Sequence changes in a minibinder against a DUF6634 family protein

The target is a DUF6634 family protein from Alphaproteobacteria.

Target sequence: MARRYTTELVSLYNQALDAVEQRDKFDLGAAPVLTGYVSVKVPTGRIFMFGNATDHPLLGNTLISTSDLVWLDHDVKIARTVSRFYRIEAKADFPKGSLVAAGYLWGRVLGDEELQCMLRENADRFRKLMN

Starting binder sequence: MSERERRLRELAAELREVLREHGEPDAVVELDGPDGVRVRYADGDSFRVELRPDGIFDFGKDHQPSPLLDALVEAIRPPEDAFPYRLPPLKRDP

Folding the sequences together gives this model.
Amino acid sequence: MARRYTTELVSLYNQALDAVEQRDKFDLGAAPVLTGYVSVKVPTGRIFMFGNATDHPLLGNTLISTSDLVWLDHDVKIARTVSRFYRIEAKADFPKGSLVAAGYLWGRVLGDEELQCMLRENADRFRKLMN
Amino acid sequence: MSERERRLRELAAELREVLREHGEPDAVVELDGPDGVRVRYADGDSFRVELRPDGIFDFGKDHQPSPLLDALVEAIRPPEDAFPYRLPPLKRDP
């Protein structure tokens, strides 16, 4: 029980995937900015971003860990978590595979290729879990 | 016995204790190749913890937060001096 995805997470993940597909309909210029960010795989296999948020609707201007990362495109500099879109800037220069900690959260820096591979695998998994 | 095998056996013993303490007394923990430990639950679900070449444990199964999961993650946390990058306190986005 405690080791399985909740119905809520499956629903939020799929809503985020739908938002990515429909991203032309969002005012992405109003999204909070995440600067100096790094994508991190934590020991349980979840993927988060750490970074400095600006104009975050709940947290303001502060260093954050996002909710689960769903999609990221380096060319358009936009990311989507289960919670929201972020504009991303100035990726942190941590070597891929490096250990990083922030309090109890810890994990490995994901390089761009591995990140995209994992996000594609996650998208497939969560779509199947919805059906 | 090699140092890596010793570490795997020590982790397996710790994971058995954590599982028993958190309501999974029937879970089986056993070595899984030269670099892994596998946990199998009574309902057939399982996951593997890998000892990576750099000596750090990792498990990749995506899980929701819980007291059991928190204890399992703590069991595999590296020593604090193994982290070359440590960030200031951060806030978690809901």

All structures and binding effects described here are computed predictions rather than experimental measurements.

Design 1 applies D43Q, I56L and F59Y to the starting binder, where D43 forms a salt bridge with target R3, I56 touches target L99, and F59 lies against target P43 and T44. It ranks lower, leaving the start as the running best. L56 gains target W106 and R108, but Y59 keeps only its backbone bond to target P43, along with packing on T44. Binder positions 24, 41 and 43 all lose target R3, suggesting that removing one acid loosens that whole site.

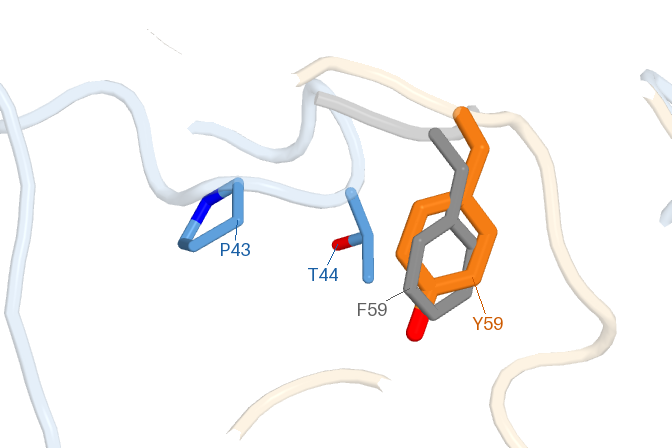
F59Y beside target P43 and T44 (blue), with the old side chain gray, the new one orange, and the old binder laid onto the new pose. In every panel, a dashed line is a polar contact in that particular model; a bond that most other predictions lack is treated as absent in the text.

Design 2 combines E24K, H63E and F83M. Binder E24 pairs with target R3, H63 touches target T44, and F83 covers target L99, V100, A101 and W106. The modelled interaction gets weaker. E63 makes a backbone hydrogen bond with target R46, M83 misses target V100, and K24 has no steady partner. Lysine plausibly suits the positive target R3 poorly.

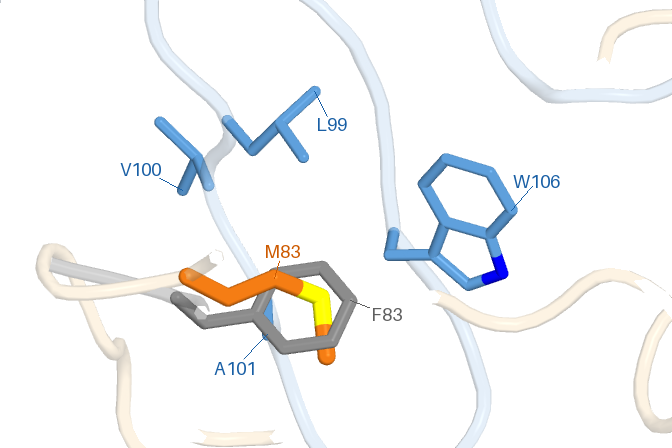
F83M with target L99, V100, A101 and W106.

Design 3 makes P84V, R92Y and P94I, at residues touching target L99, L105, and L58 and S83, respectively. It ranks far lower. V84 and Y92 add contacts and I94 keeps the old ones, while binder D54, V73 and R77 lose target R108, W106 and G103, respectively. These distant losses may outweigh the local gains.

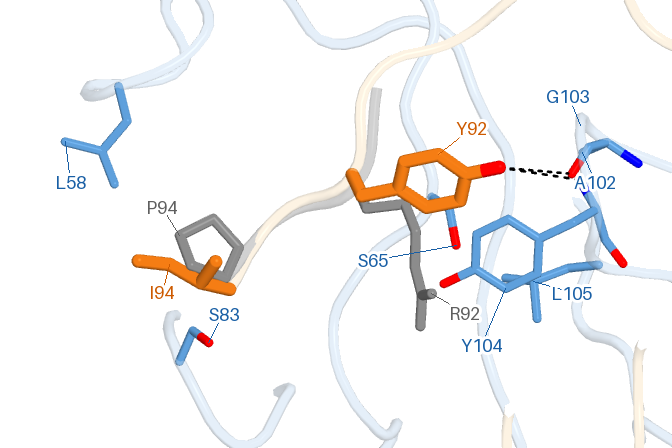
R92Y and P94I with target L58, S65, S83 and A102 through L105.

Design 4 carries Q64Y, I76W and A82E. Binder Q64 rests on target Y5 and T6, I76 on target P43 and W106, and A82 grazes target L99. The changes are predicted to diminish binding greatly. All three new side chains make only glancing contact, so the two larger rings may not fit where their predecessors packed.

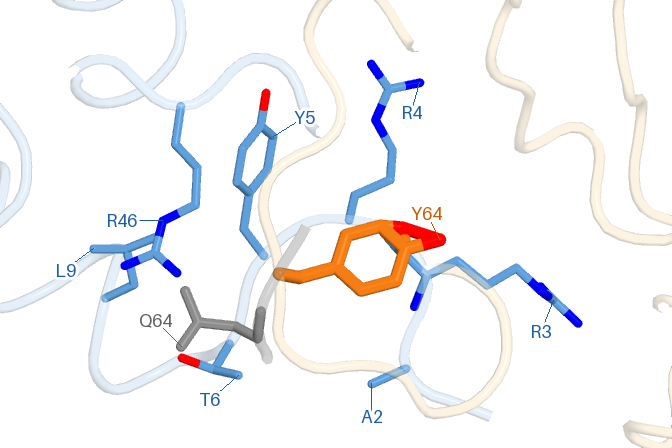
Q64Y near target A2 through T6, L9 and R46.

Design 5 introduces P89A and R92I, where the proline brushes target L63 and the arginine lies against target L105. Predicted binding is essentially unchanged, and the start remains the running best. A89 has no stable contact, while I92 still meets target L105, suggesting that this contact needs no charge.

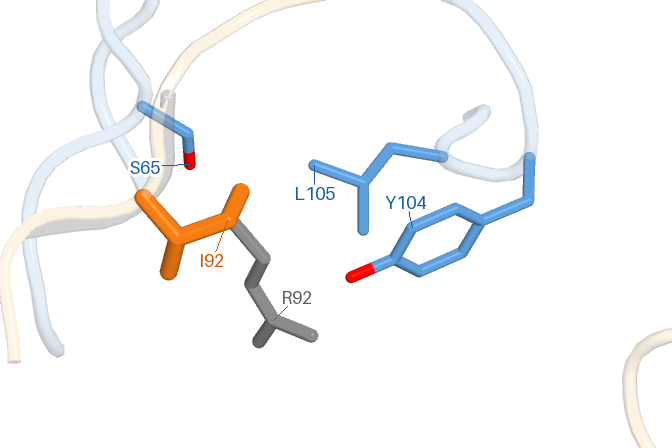
R92I with target S65, Y104 and L105.

Design 6 pairs L69W with D93P. Binder L69 touches target T44, while D93 hydrogen-bonds to target H56, Y86 and the S65 backbone and forms a salt bridge with target R84. The pair is predicted to destabilize the complex. W69 only skims target A2 and R3, and P93 keeps none of those bonds. Proline lacks both a carboxylate and a backbone NH, which probably contributes.

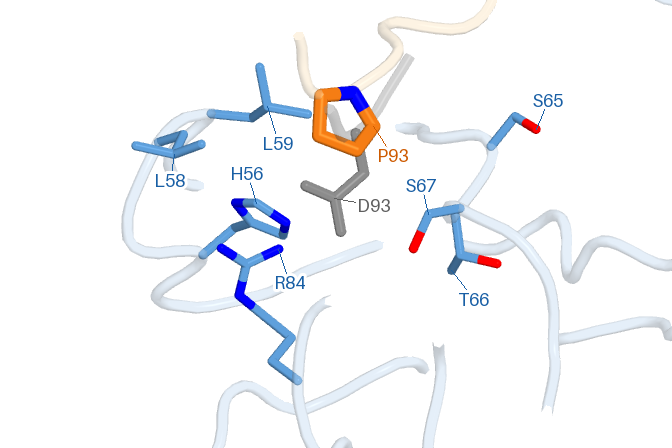
D93P among target H56, L58, L59, S65 through S67, and R84.

Design 7 makes P78F and K91T. Binder P78 sits against target L99 and W106, and K91 touches target L59 while pairing with the backbone of target L63 and S65. The modelled interaction gets much weaker. T91 preserves these contacts, but F78 loses target L99, and binder V73 and I76 leave target W106. Despite new contacts elsewhere, disturbed packing around that tryptophan is a likely cause.

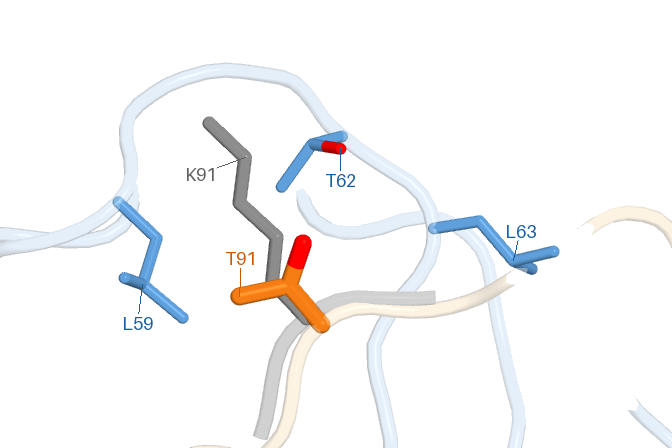
K91T with target L59, T62 and L63.

Design 8 combines Q64E and R77L. Binder Q64 contacts target Y5 and T6, and R77 lies on target W106 while hydrogen-bonding to the backbone of target G103 and Y104. It ranks far below the running best. E64 engages target R3 through Y5, and L77 retains target W106. Leucine cannot supply the arginine's side-chain hydrogen bonds, which may account for the drop.

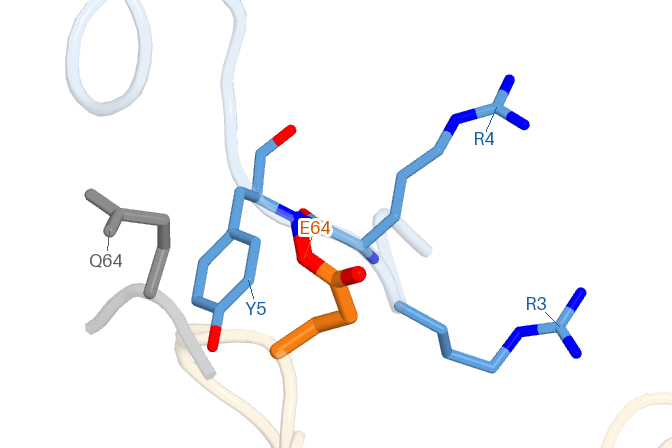
Q64E with target R3, R4 and Y5, the old binder laid onto the new pose.

Design 9 carries D43N, F57M and R86L. Binder D43 pairs with target R3, whereas F57 and R86 only graze target W106 and A101, respectively. The set is predicted to diminish binding. M57 and L86 remain peripheral, N43 has no steady partner, and binder E24 also loses target R3. As in design 1, the missing negative charge is a plausible cause.

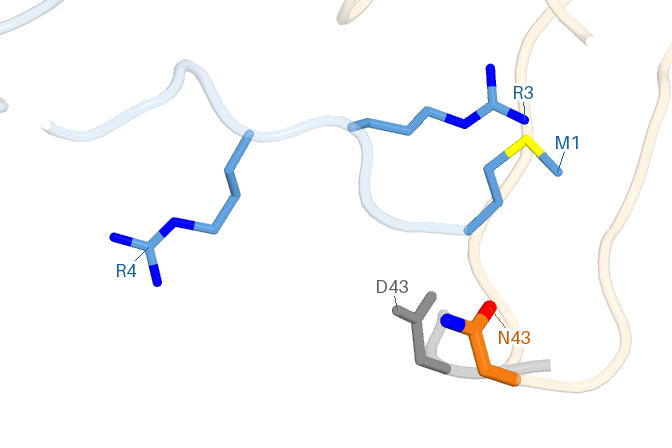
D43N near target M1, R3 and R4.

Design 10 makes S66G, at a residue brushing target A2, and F83L, at the ring covering target L99 through A101 and W106. The modelled interaction weakens. G66 makes no lasting contact, and L83 reaches only target L99 and A101. Like methionine, leucine seems to cover this hydrophobic patch less well than phenylalanine.

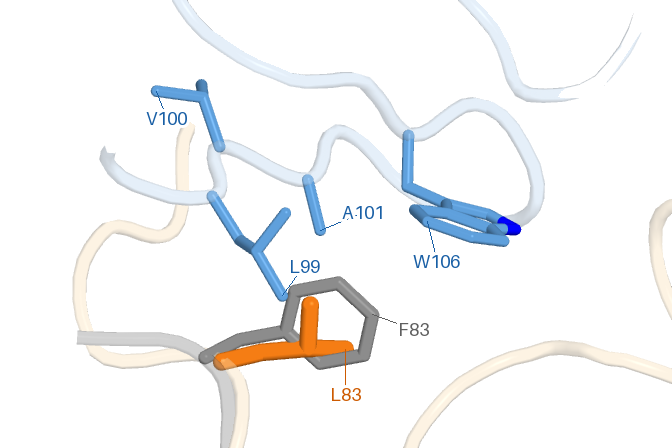
F83L with target L99, V100, A101 and W106.

Design 11 introduces R52Q and P84R. Binder R52 lies against the likewise positive target R108, and P84 touches target L99. The pair is predicted to boost binding, and this design becomes the running best. Q52 only grazes target R108, the new arginine rests on target P95, and both it and binder Y85 gain backbone hydrogen bonds to target L99. Relieved repulsion, added backbone pairing or both could be responsible.

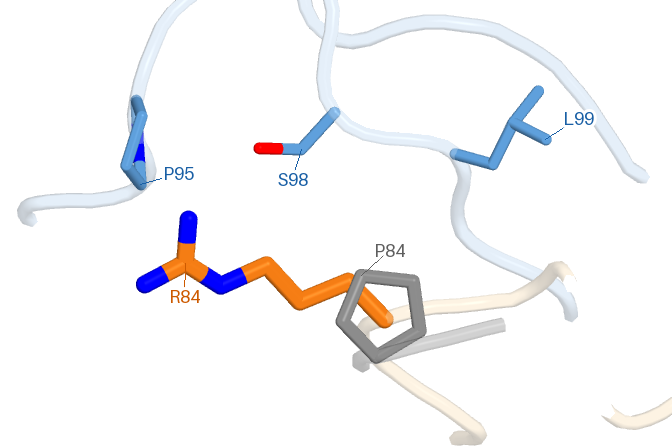
P84R with target P95, S98 and L99.

Design 12 adds P67M, L68A and Y85L to design 11. Binder P67 touches target A2, and L68 contacts target M1 through R3. Binder Y85 nestles against target F94, P95, S98 and V100, with backbone bonds to target L99 and A101. The design ranks far lower. The binder cannot be placed reliably, so the new contacts are unknown and the cause is unresolved.

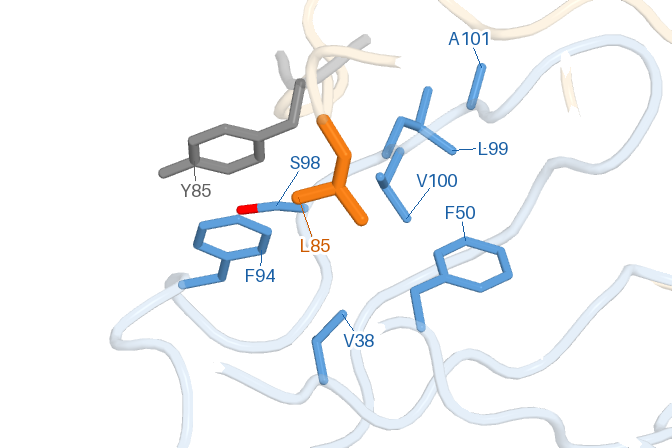
Y85L laid onto the earlier design's pose, near target V38, F50, F94 and S98 through A101.

Design 13 applies L69D, R86P and the reversion R84P to design 11. There, binder L69 touches target T44, R86 brushes target A101, and binder R84 contacts target P95 and L99. The modelled interaction gets stronger, making this the running best. D69 still meets target T44, P84 rests on target L99, and P86 has no steady partner. Binder Y85 loses its backbone bonds, while P65 gains one to target R4 and P67 reaches target M1. A closer hold on the target's N-terminus or a proline-stiffened loop may help, but no single change is isolated.

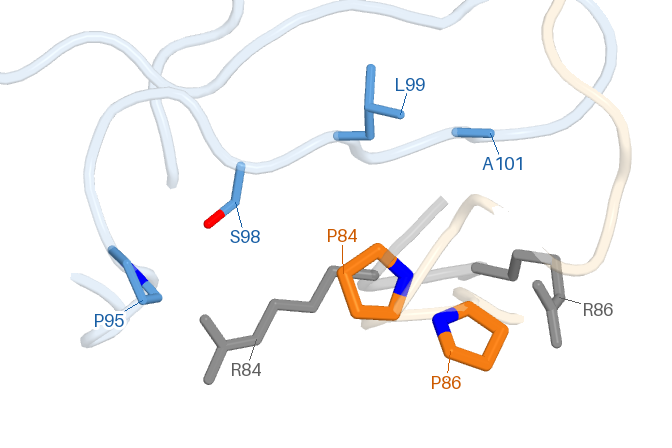
R84P and R86P with target P95, S98, L99 and A101.

Design 14 makes E24Y, P65S and R92T in design 13, where the old residues engage target R3, R4 and Y5, and Y104, respectively. These changes are predicted to destabilize the complex markedly. Y24 only skims target M1 and A2, S65 keeps just target Y5, and T92 bonds to target S65. Binder D43 and D45 also lose target R3, and D58 loses target K41, so broken salt bridges probably contribute.

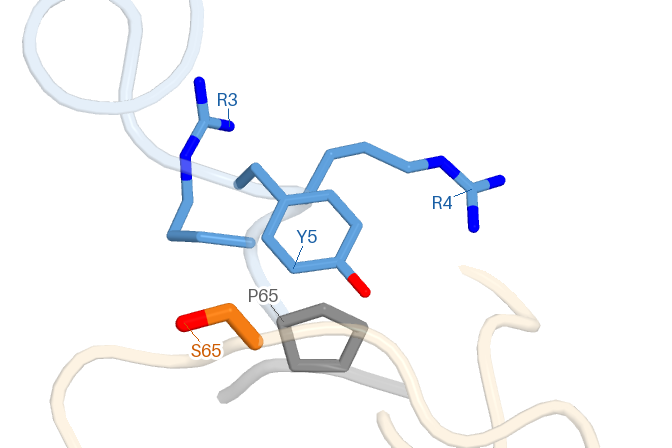
P65S with target R3, R4 and Y5.

Design 15 pairs Y41I with L90Y. Binder Y41 lies against target R3, and L90 sits among target F50, L63, I64, S65 and A102. The result ranks much lower. Y90 keeps all of these but target S65, whereas I41 loses contact and binder E24 and D43 release target R3. Disruption of that site may matter, although the added bulk at position 90 cannot be excluded.

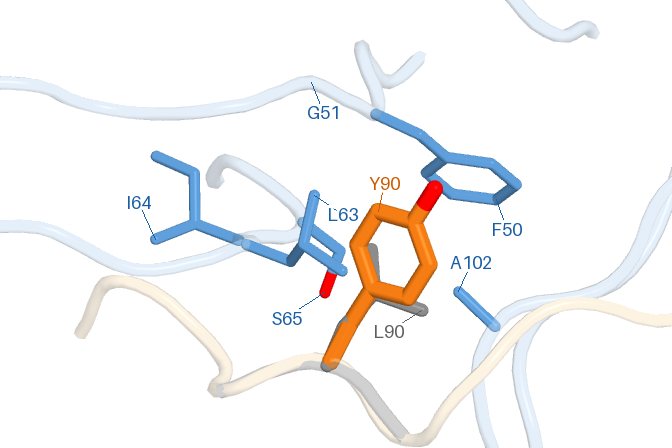
L90Y among target F50, G51, L63 through S65, and A102.

Design 16 combines R77L and K91L. Binder R77 contacts target G103, Y104 and W106, and K91 touches target L59 and T62 alongside its backbone pairing. The modelled interaction becomes far weaker. L77 rests on target Y104 and W106 without hydrogen bonds, L91 loses target T62, and binder P65 and P67 release target R4 and M1. The parallel with design 8 points to R77L, though it is never tested alone.

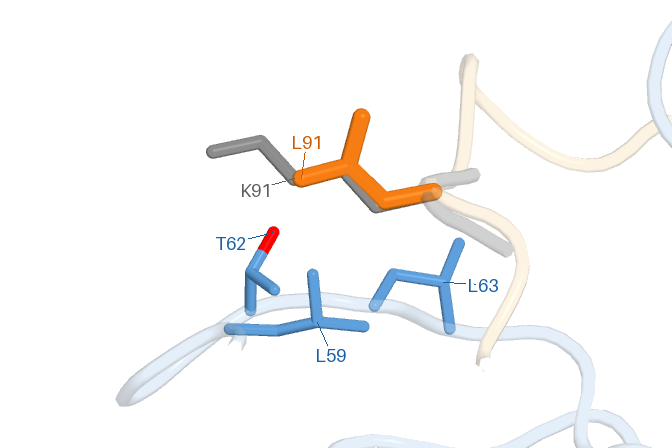
K91L with target L59, T62 and L63.

The best design overall is design 13, which carries R52Q, L69D and R86P. It ranks far higher than the start, and its interface is predicted with confidence.

Final binder sequence: MSERERRLRELAAELREVLREHGEPDAVVELDGPDGVRVRYADGDSFRVELQPDGIFDFGKDHQPSPLDDALVEAIRPPEDAFPYPLPPLKRDP

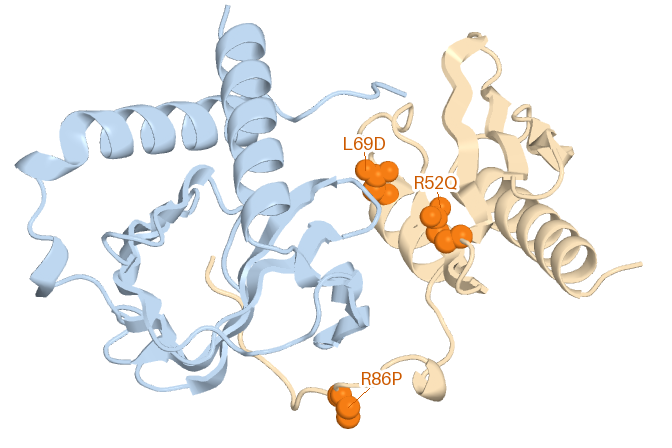
The final complex, with the target pale blue, the binder pale orange and side chains that differ from the start as orange spheres.

Because every design bundles changes, preferences at single positions are inferences. The predictions favor acidic binder residues at 24, 43 and 45, together with Y41, around target R3, and aspartates at 54 and 58 facing target R108 and K41. Neutral glutamine appears preferable to arginine at binder position 52, and D69 and P86 are favored in combination. The hydrophobic surface around target L99 and W106 is matched by binder I56, V73, I76, P78 and the aromatic F83, with R77 donating hydrogen bonds to the nearby target backbone. Along the binder's tail, the predictions favor Y85 and L90 for packing, backbone pairing at K91, and the D93 carboxylate for target H56, R84 and Y86. They disfavor designs that remove acids near target R3, enlarge binder positions 76 or 78, replace R77 or F83 with aliphatic side chains, or put proline at 93.